# Substitutions in a minibinder against an FHA domain-containing protein

The target was an FHA domain-containing protein from the Terrabacteria group, possibly a single domain of it.

Target sequence: MTKCPSCGAPVDGNEGSCPECNSSLEGSTQSFAPVGPEDESGLNEVPRTESPVLVVHKGHETGQKFYVDRPRLTLGRDPRADVFLNDVTVSRNHAVVSMAGSEISIEDVGSLNGIYVNGVSVDKAILHDGDRVQIGTFQMVFLTGKDQ

Starting binder sequence: SMSEKEKEIERLLEEMERLVEAFRGNKWVKQAEDELEYVKEAVEYEPPEYVIYMLRMYIAMMKKRLEEIKQQ

The two are predicted to dock like this:
Amino acid sequence: MTKCPSCGAPVDGNEGSCPECNSSLEGSTQSFAPVGPEDESGLNEVPRTESPVLVVHKGHETGQKFYVDRPRLTLGRDPRADVFLNDVTVSRNHAVVSMAGSEISIEDVGSLNGIYVNGVSVDKAILHDGDRVQIGTFQMVFLTGKDQ
Amino acid sequence: SMSEKEKEIERLLEEMERLVEAFRGNKWVKQAEDELEYVKEAVEYEPPEYVIYMLRMYIAMMKKRLEEIKQQ
């Protein structure tokens, strides 16, 4: 018996929507959900800046932050990457985050493992506030700091 | 034993080299070559057990990517 992450009501693991609050359970990644209690997500907030940020979550105390403060950020196991993710499951040149105006996207640039956004394998995706990004064993949350 | 692990590393390296060659002509070849060079360097500095783990991970990842390419 699990609990709905939105309202705390008990739910069956086979349900696609919470029967109490009608929240979608399909988009919830249970293994990625505990950044803290839902009402404490604000306590884990990155200070709201004008630059969007990728926050690494490895379950507990890891809060490494990578600000999207230029048009192109590289992600990979190469020590020269803007987002350095040092694990065998991450390709040297794994992905690129691009900023065009207010649009932030992530693109797989030939990685062996691919990239996942909200649990879905993608070649390229536009990122929105709260999106979960997985690269190899690294799990990150994208936060914009604008307009909630 | 060390001799058994060294033979396994040699065998896995040969398999990885064959997989890198299979990427020839695809946009992923540079990444595959980079990972091969990375693990070759690791042979000199990492424990043999970790090198075997690296090799097995890279081989699995390369096989999966090559299969996806064939389905396109």
């Amino acid at each position: 018996m699990t609990k709905c992450p939105s309202c705390g009501a008990p739910v069956d693991g086979n349900e696609g929507s919470c029967p109490e609050c009608n929240s979608s359970l399909e988009g919830s990644t249970q293994s990625f959900a505990p950044v803290g209690p839902e009402d404490e997500s604000g306590l884990n907030e990155v200070p709201r800046t004008e630059s969007p940020v990728l926050v690494v979550h490895k379950g507990h105390e890891t809060g490494q932050k990578f600000y999207v403060d230029r048009p192109r950020l590289t992600l990979g196991r190469d020590p020269r990457a803007d987002v350095f993710l040092n694990d065998v499951t991450v390709s040297r040149n794994h992905a690129v985050v691009s900023m065009a105006g207010s649009e932030i996207s992530i693109e797989d640039v030939g990685s062996l493992n691919g990239i996942y956004v909200n649990g879905v394998s993608v070649d390229k995706a536009i990122l929105h506030d709260g999106d979960r990004v997985q690269i190899g064993t690294f799990q990150m949350v994208f936060l914009t700091g604008k307009d909630q | 034993s060390m001799s058994e692990k060294e033979k396994e590393i040699e065998r896995l390296l040969e398999e990885m080299e064959r997989l890198v060659e299979a990427f020839r002509g695809n946009k992923w070849v540079k990444q595959a070559e980079d990972e091969l060079e990375y693990v070759k360097e690791a042979v000199e500095y990492e424990p043999p057990e970790y090198v075997i783990y690296m090799l097995r991970m890279y081989i699995a990842m390369m096989k999966k990517r090559l299969e996806e390419i064939k389905q396109q």

All structures and effects on binding described here are a prediction model's estimates, presumably reasonable but never measured.

## Gln31 to Asn and Lys64 to Arg

Changing the binder's Gln31 to Asn and Lys64 to Arg was predicted to boost binding greatly. On helix 2, Gln31 had rested against target Ser91 and Leu112. The shorter Asn31 kept the Ser91 contact and hydrogen-bonded to the backbone of target Asn93 and Gly110. On helix 3, Lys64 had only grazed target Tyr116, whereas Arg64 hydrogen-bonded to target Asn113. The binder shifted, and the new bonds plausibly anchored it, although neither substitution was tested alone. This variant became the parent sequence, the basis for further substitutions.

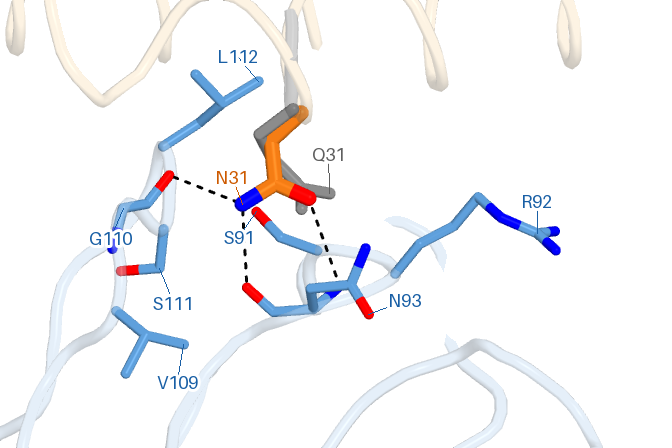
Gln31 to Asn, with the old side chain gray, the new one orange, and target residues including Ser91, Asn93 and Gly110 blue. Throughout, dashed lines are the polar contacts of just the one model drawn; the text goes by what most predictions agree on, which may be fewer bonds.

## Trp28 to Tyr, Glu44 to Tyr and Tyr58 to Leu

The variant combining Trp28 to Tyr, Glu44 to Tyr and Tyr58 to Leu underperformed badly in silico. Trp28, on helix 2, had lain against target Gly110 and hydrogen-bonded to the Ser111 backbone, but tyrosine only brushed these residues. Leu58 met target Val88 more fully than Tyr58 had, and position 44 stayed out of contact. The binder moved, losing contacts with target Ser91 and Arg92, and no single substitution could be blamed.

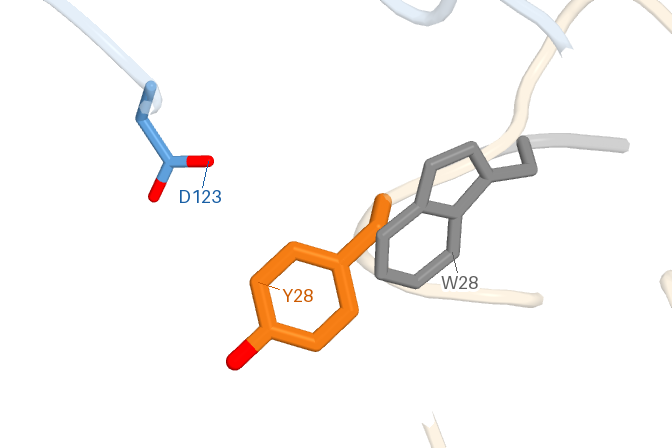
Trp28 to Tyr, shown with target Asp123.

## Met57 to His

Met57 to His was disfavored by the calculation. The helix 3 methionine had lightly touched target Val88 and Thr89, while histidine settled against Thr29 and Val88 in a shifted pose. These closer contacts did not explain the decline.

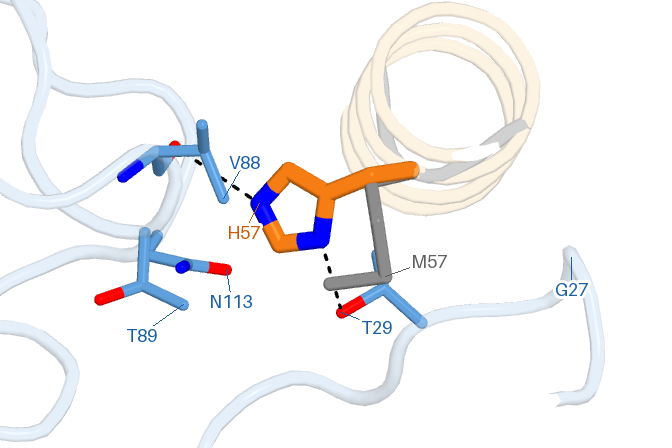
Met57 to His, near target Thr29, Val88 and Thr89.

## Asn31 to Trp, Met62 to Tyr and Arg64 to Asn

The predicted effect of Asn31 to Trp, Met62 to Tyr and Arg64 to Asn was strongly negative. No reliable placement emerged, so the new contacts were unknown. Bulky rings may have fitted poorly where Asn31 had bonded to the target backbone and Met62 had met target Leu112, and Asn64 may have been too short to reach target Asn113.

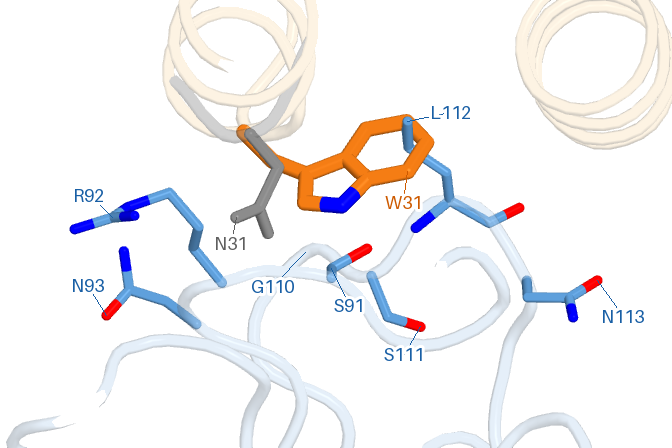
Asn31 to Trp, overlaid on the parent pose beside target Ser91, Asn93 and Gly110.

## Arg65 to Tyr

On its own, Arg65 to Tyr was predicted to diminish binding sharply. From helix 3, the arginine had formed a salt bridge with target Asp108 and hydrogen bonds to the side chain and backbone of Ser111. The variant could not be positioned with confidence. Tyrosine lacks arginine's charge and array of hydrogen-bond donors, which probably suited this target loop.

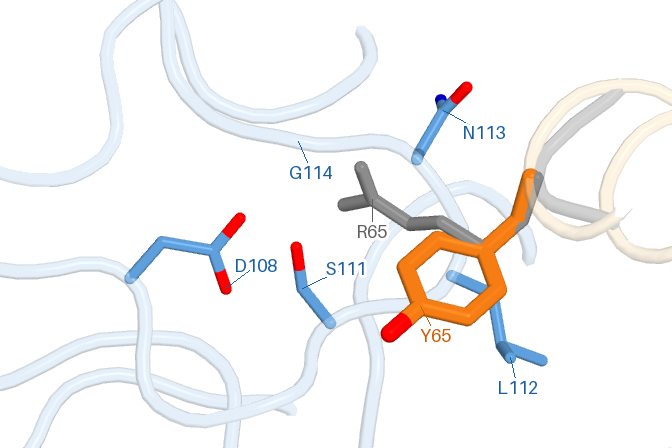
Arg65 to Tyr, overlaid on the parent pose near target Asp108, Ser111 and Leu112.

## Ala32 to Met

Ala32 to Met was far inferior by the score. The helix 2 alanine had just reached target Leu112, and methionine pressed against it. The binder shifted, losing the bond from Trp28 to the target's Ser111 backbone and its packing against Ser91 and Arg92. The larger side chain seemed to act as a wedge, gaining a local contact at its neighbors' expense.

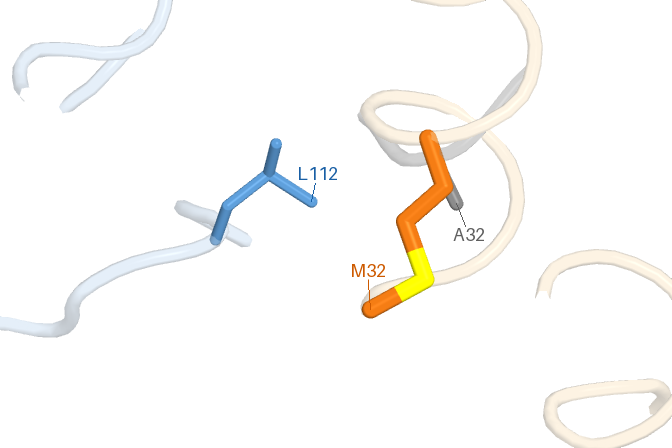
Ala32 to Met, beside target Leu112.

## Glu35 to Asp

With Glu35 to Asp, the binder outperformed the parent sequence in silico. The shorter acid on helix 2 kept the salt bridge with target Arg77 but gave up a hydrogen bond to the Arg92 backbone. In the adjusted pose, binder Phe23 and Arg65 packed against target Leu112, and Arg65 exchanged its bond to the Ser111 side chain for one to the Leu112 backbone. The benefit may therefore have come from better seating around Leu112. Asp35 was carried forward.

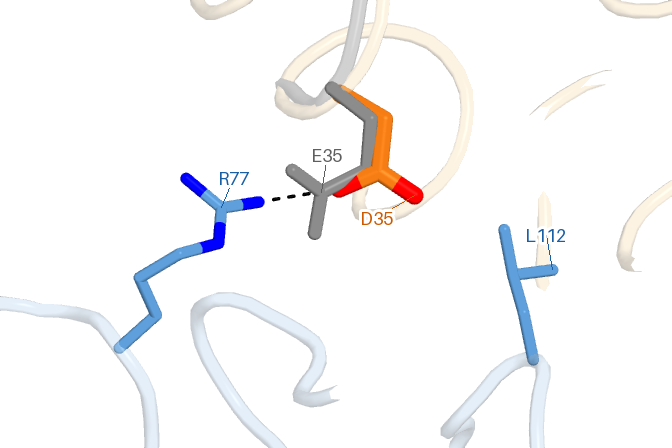
Glu35 to Asp, with target Arg77 and Leu112.

## Trp28 to Tyr, Glu41 to Asp and Met61 to Ile

Together, Trp28 to Tyr, Glu41 to Asp and Met61 to Ile left predicted binding about unchanged. Tyr28 lay against target Gly110 and Ser111 without the indole's hydrogen bond, so that bond appeared dispensable in this setting. On helix 3, Ile61 retained methionine's contacts with target Leu112 and Asn113 but not Thr89. Position 41 made no lasting contact. The parent sequence was kept.

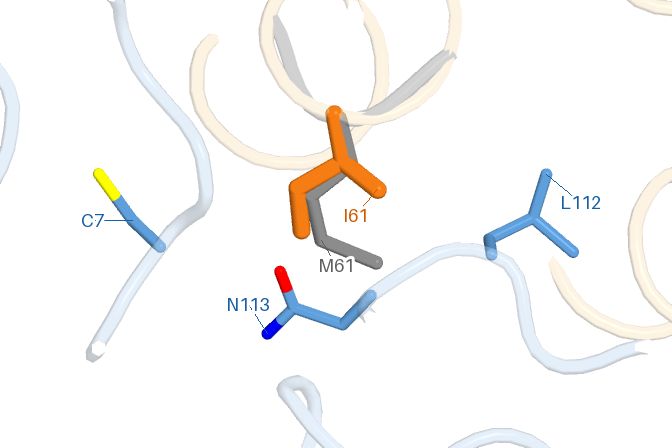
Met61 to Ile, near target Leu112 and Asn113.

## Phe23 to Arg and Arg56 to Val

The calculation strongly disfavored Phe23 to Arg with Arg56 to Val. Phe23, on helix 1, had covered target Leu112, which arginine scarcely reached, and binder Met61 also lost its hold on that leucine. Neither residue at position 56 engaged the target steadily. Replacing a nonpolar ring with a charge beside Leu112 was the likelier cause, though it was not isolated.

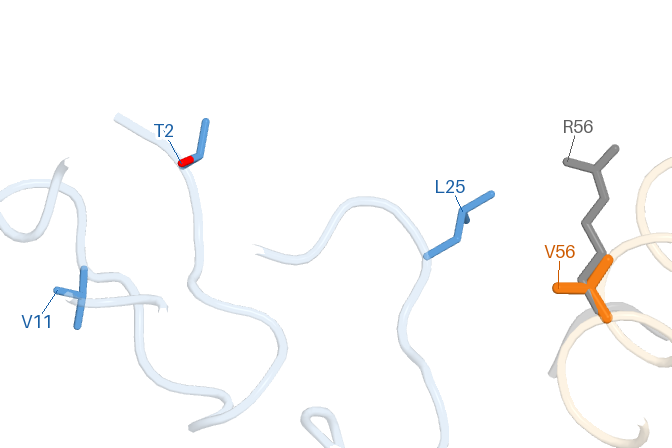
Arg56 to Val, with target Thr2, Val11 and Leu25.

## Glu8 to Ala, Arg56 to Lys and Met57 to Ala

The predicted effect of Glu8 to Ala, Arg56 to Lys and Met57 to Ala was roughly neutral. Met57 had by now packed against target Phe32, Val88 and Thr89, whereas alanine only skimmed Val88. Binder Met61 again parted from target Leu112, and positions 8 and 56 had no steady target partners. The packing of Met57 thus seemed to matter little. None of these substitutions was retained.

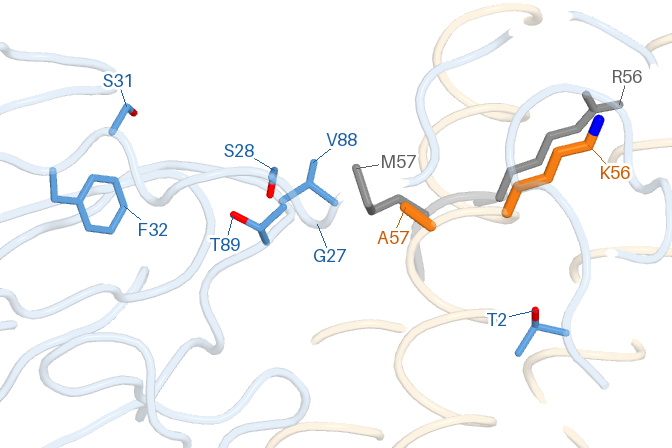
Met57 to Ala and Arg56 to Lys, with target residues including Phe32, Val88 and Thr89.

## Met54 to Lys, Tyr58 to Leu and Met61 to Ile

A variant carrying Met54 to Lys, Tyr58 to Leu and Met61 to Ile, all on helix 3, was superior by the score and became the parent sequence. Lys54 and Leu58 touched target Val88 as their predecessors had, and binder Tyr38 now joined them. Ile61 released target Thr89 but held Leu112 and Asn113. Compact aliphatic groups and lysine's hydrocarbon stem may have fitted these nonpolar loop residues better, but their contributions could not be separated.

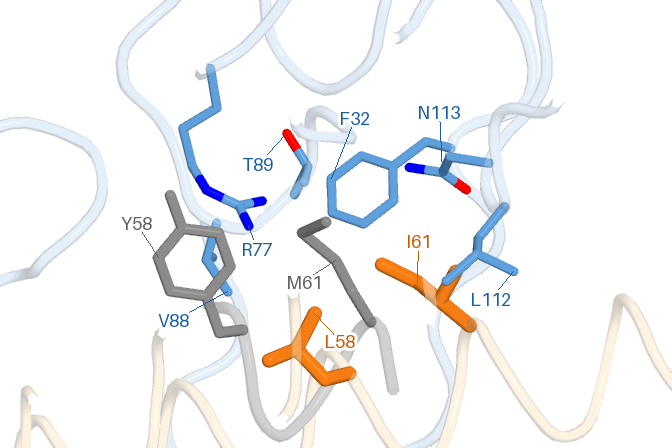
Met61 to Ile and Tyr58 to Leu, near target Val88, Thr89, Leu112 and Asn113.

## Tyr38 to Ile and Tyr50 to Asp

Pairing Tyr38 to Ile with Tyr50 to Asp was predicted to diminish binding. Tyr38, on helix 2, had spanned target Arg77 and Val88, while isoleucine reached only Arg77. Position 50 remained out of steady contact. The pose shifted and binder Arg65 regained a salt bridge with target Asp108, apparently too little to compensate for the lost ring contact.

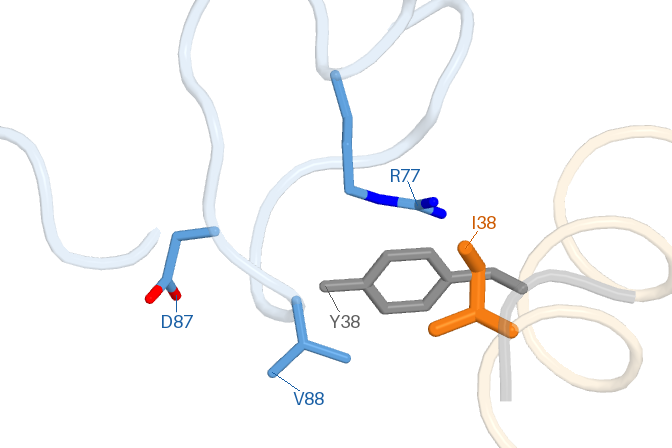
Tyr38 to Ile, beside target Arg77, Asp87 and Val88.

## Ala32 to Ser, Tyr50 to His and Ile61 to Phe

The combination of Ala32 to Ser, Tyr50 to His and Ile61 to Phe underperformed by a wide margin in silico. Ser32 lost alanine's slight contact with target Leu112, and Phe61 left that leucine for Thr89 while keeping Asn113. Position 50 still had no steady partner. The binder moved, and poorer enclosure of Leu112 was a plausible cause of the decline.

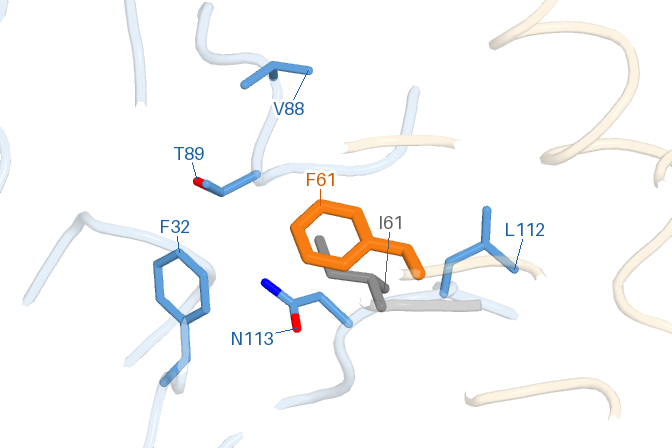
Ile61 to Phe, with target residues including Thr89, Leu112 and Asn113.

## Arg56 to Tyr

Arg56 to Tyr was about level with the parent sequence by the score and was not adopted. Although the pose shifted, neither side chain at this helix 3 position made a lasting target contact, consistent with a minor role in recognition.

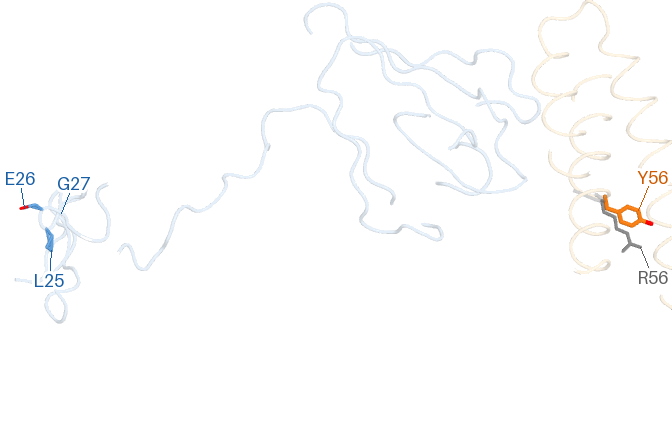
Arg56 to Tyr, with target Leu25, Glu26 and Gly27.

## Tyr50 to Gln, Ile61 to Leu and Arg65 to Ile

Tyr50 to Gln, Ile61 to Leu and Arg65 to Ile had a large negative predicted effect, and no dependable pose was found. Tyr50 had lain outside the interface, and Ile61 had touched target Leu112 and Asn113. Isoleucine at position 65 could not reproduce arginine's bonds to the target's Ser111 and Leu112 backbone. That loss was the main suspect, given the earlier result for Arg65 to Tyr.

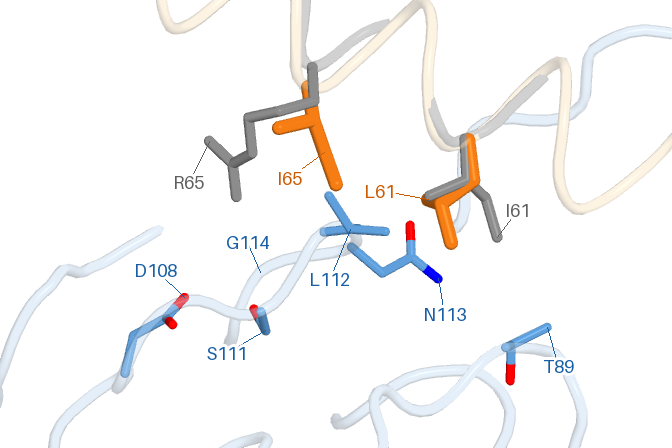
Ile61 to Leu and Arg65 to Ile, overlaid on the parent pose near target Ser111, Leu112 and Asn113.

## Asn31 to Leu, Asp35 to Ser and Arg56 to Val

Asn31 to Leu, Asp35 to Ser and Arg56 to Val were heavily disfavored as a set by the calculation. Leu31 rested on target Ser111 but could not replace the amide's bonds to the Asn93 and Gly110 backbone. Ser35 lost the salt bridge with target Arg77 and merely grazed Leu112, while position 56 stayed uninvolved. As the binder shifted, its Asp34 left target Arg92. Removing both polar anchors probably unseated helix 2.

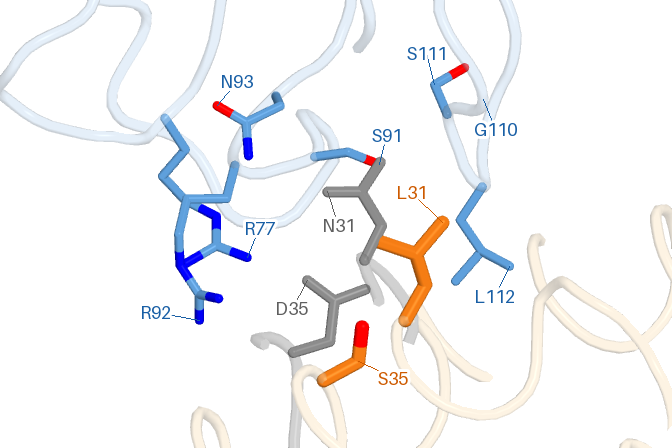
Asn31 to Leu and Asp35 to Ser, near target Arg77, Asn93, Gly110 and Ser111.

## The final design and what the predictions favored

The best design carried Gln31 to Asn, Glu35 to Asp, Met54 to Lys, Tyr58 to Leu, Met61 to Ile and Lys64 to Arg. It far outperformed the starting binder in silico, and its interface was predicted with confidence.

Final binder sequence: SMSEKEKEIERLLEEMERLVEAFRGNKWVKNAEDDLEYVKEAVEYEPPEYVIYKLRMLIAIMKRRLEEIKQQ

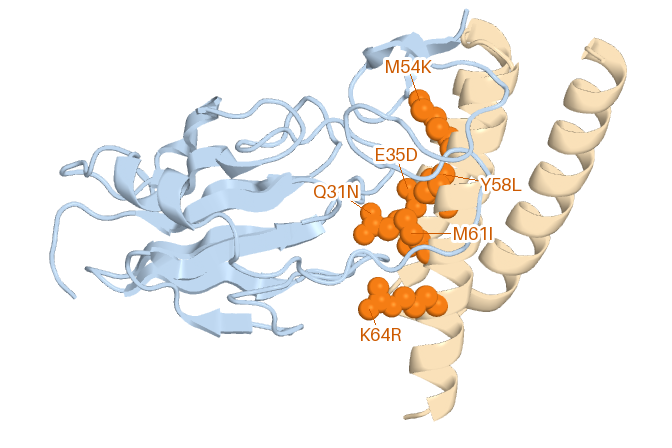
The final complex, with the target pale blue, the binder pale orange and the substituted side chains as orange spheres.

The predictions favored a binder with polar anchors matched to the target's loops: a short amide at position 31 for the Asn93 and Gly110 backbone, a short acid at 35 for Arg77, and arginine at 65 for the Ser111 and Leu112 backbone. Single substitutions supported the choices at 35 and 65, whereas position 31 was only changed in combinations.

They also favored close nonpolar packing. Binder Phe23, Trp28, Ile61 and Met62 surrounded target Leu112, with a small alanine at 32 apparently leaving it room. Binder Tyr38, Lys54 and Leu58 gathered around target Val88. Binder position 56 was tolerant, and 57 accepted alanine in one combination but not histidine.

By these calculations, the changes to avoid were added bulk at 32 and replacement of Arg65. Combined substitutions also argued, less directly, against charge at 23, an aromatic ring at 61, loss of the ring at 38, and removal of the amide at 31 or the acid at 35.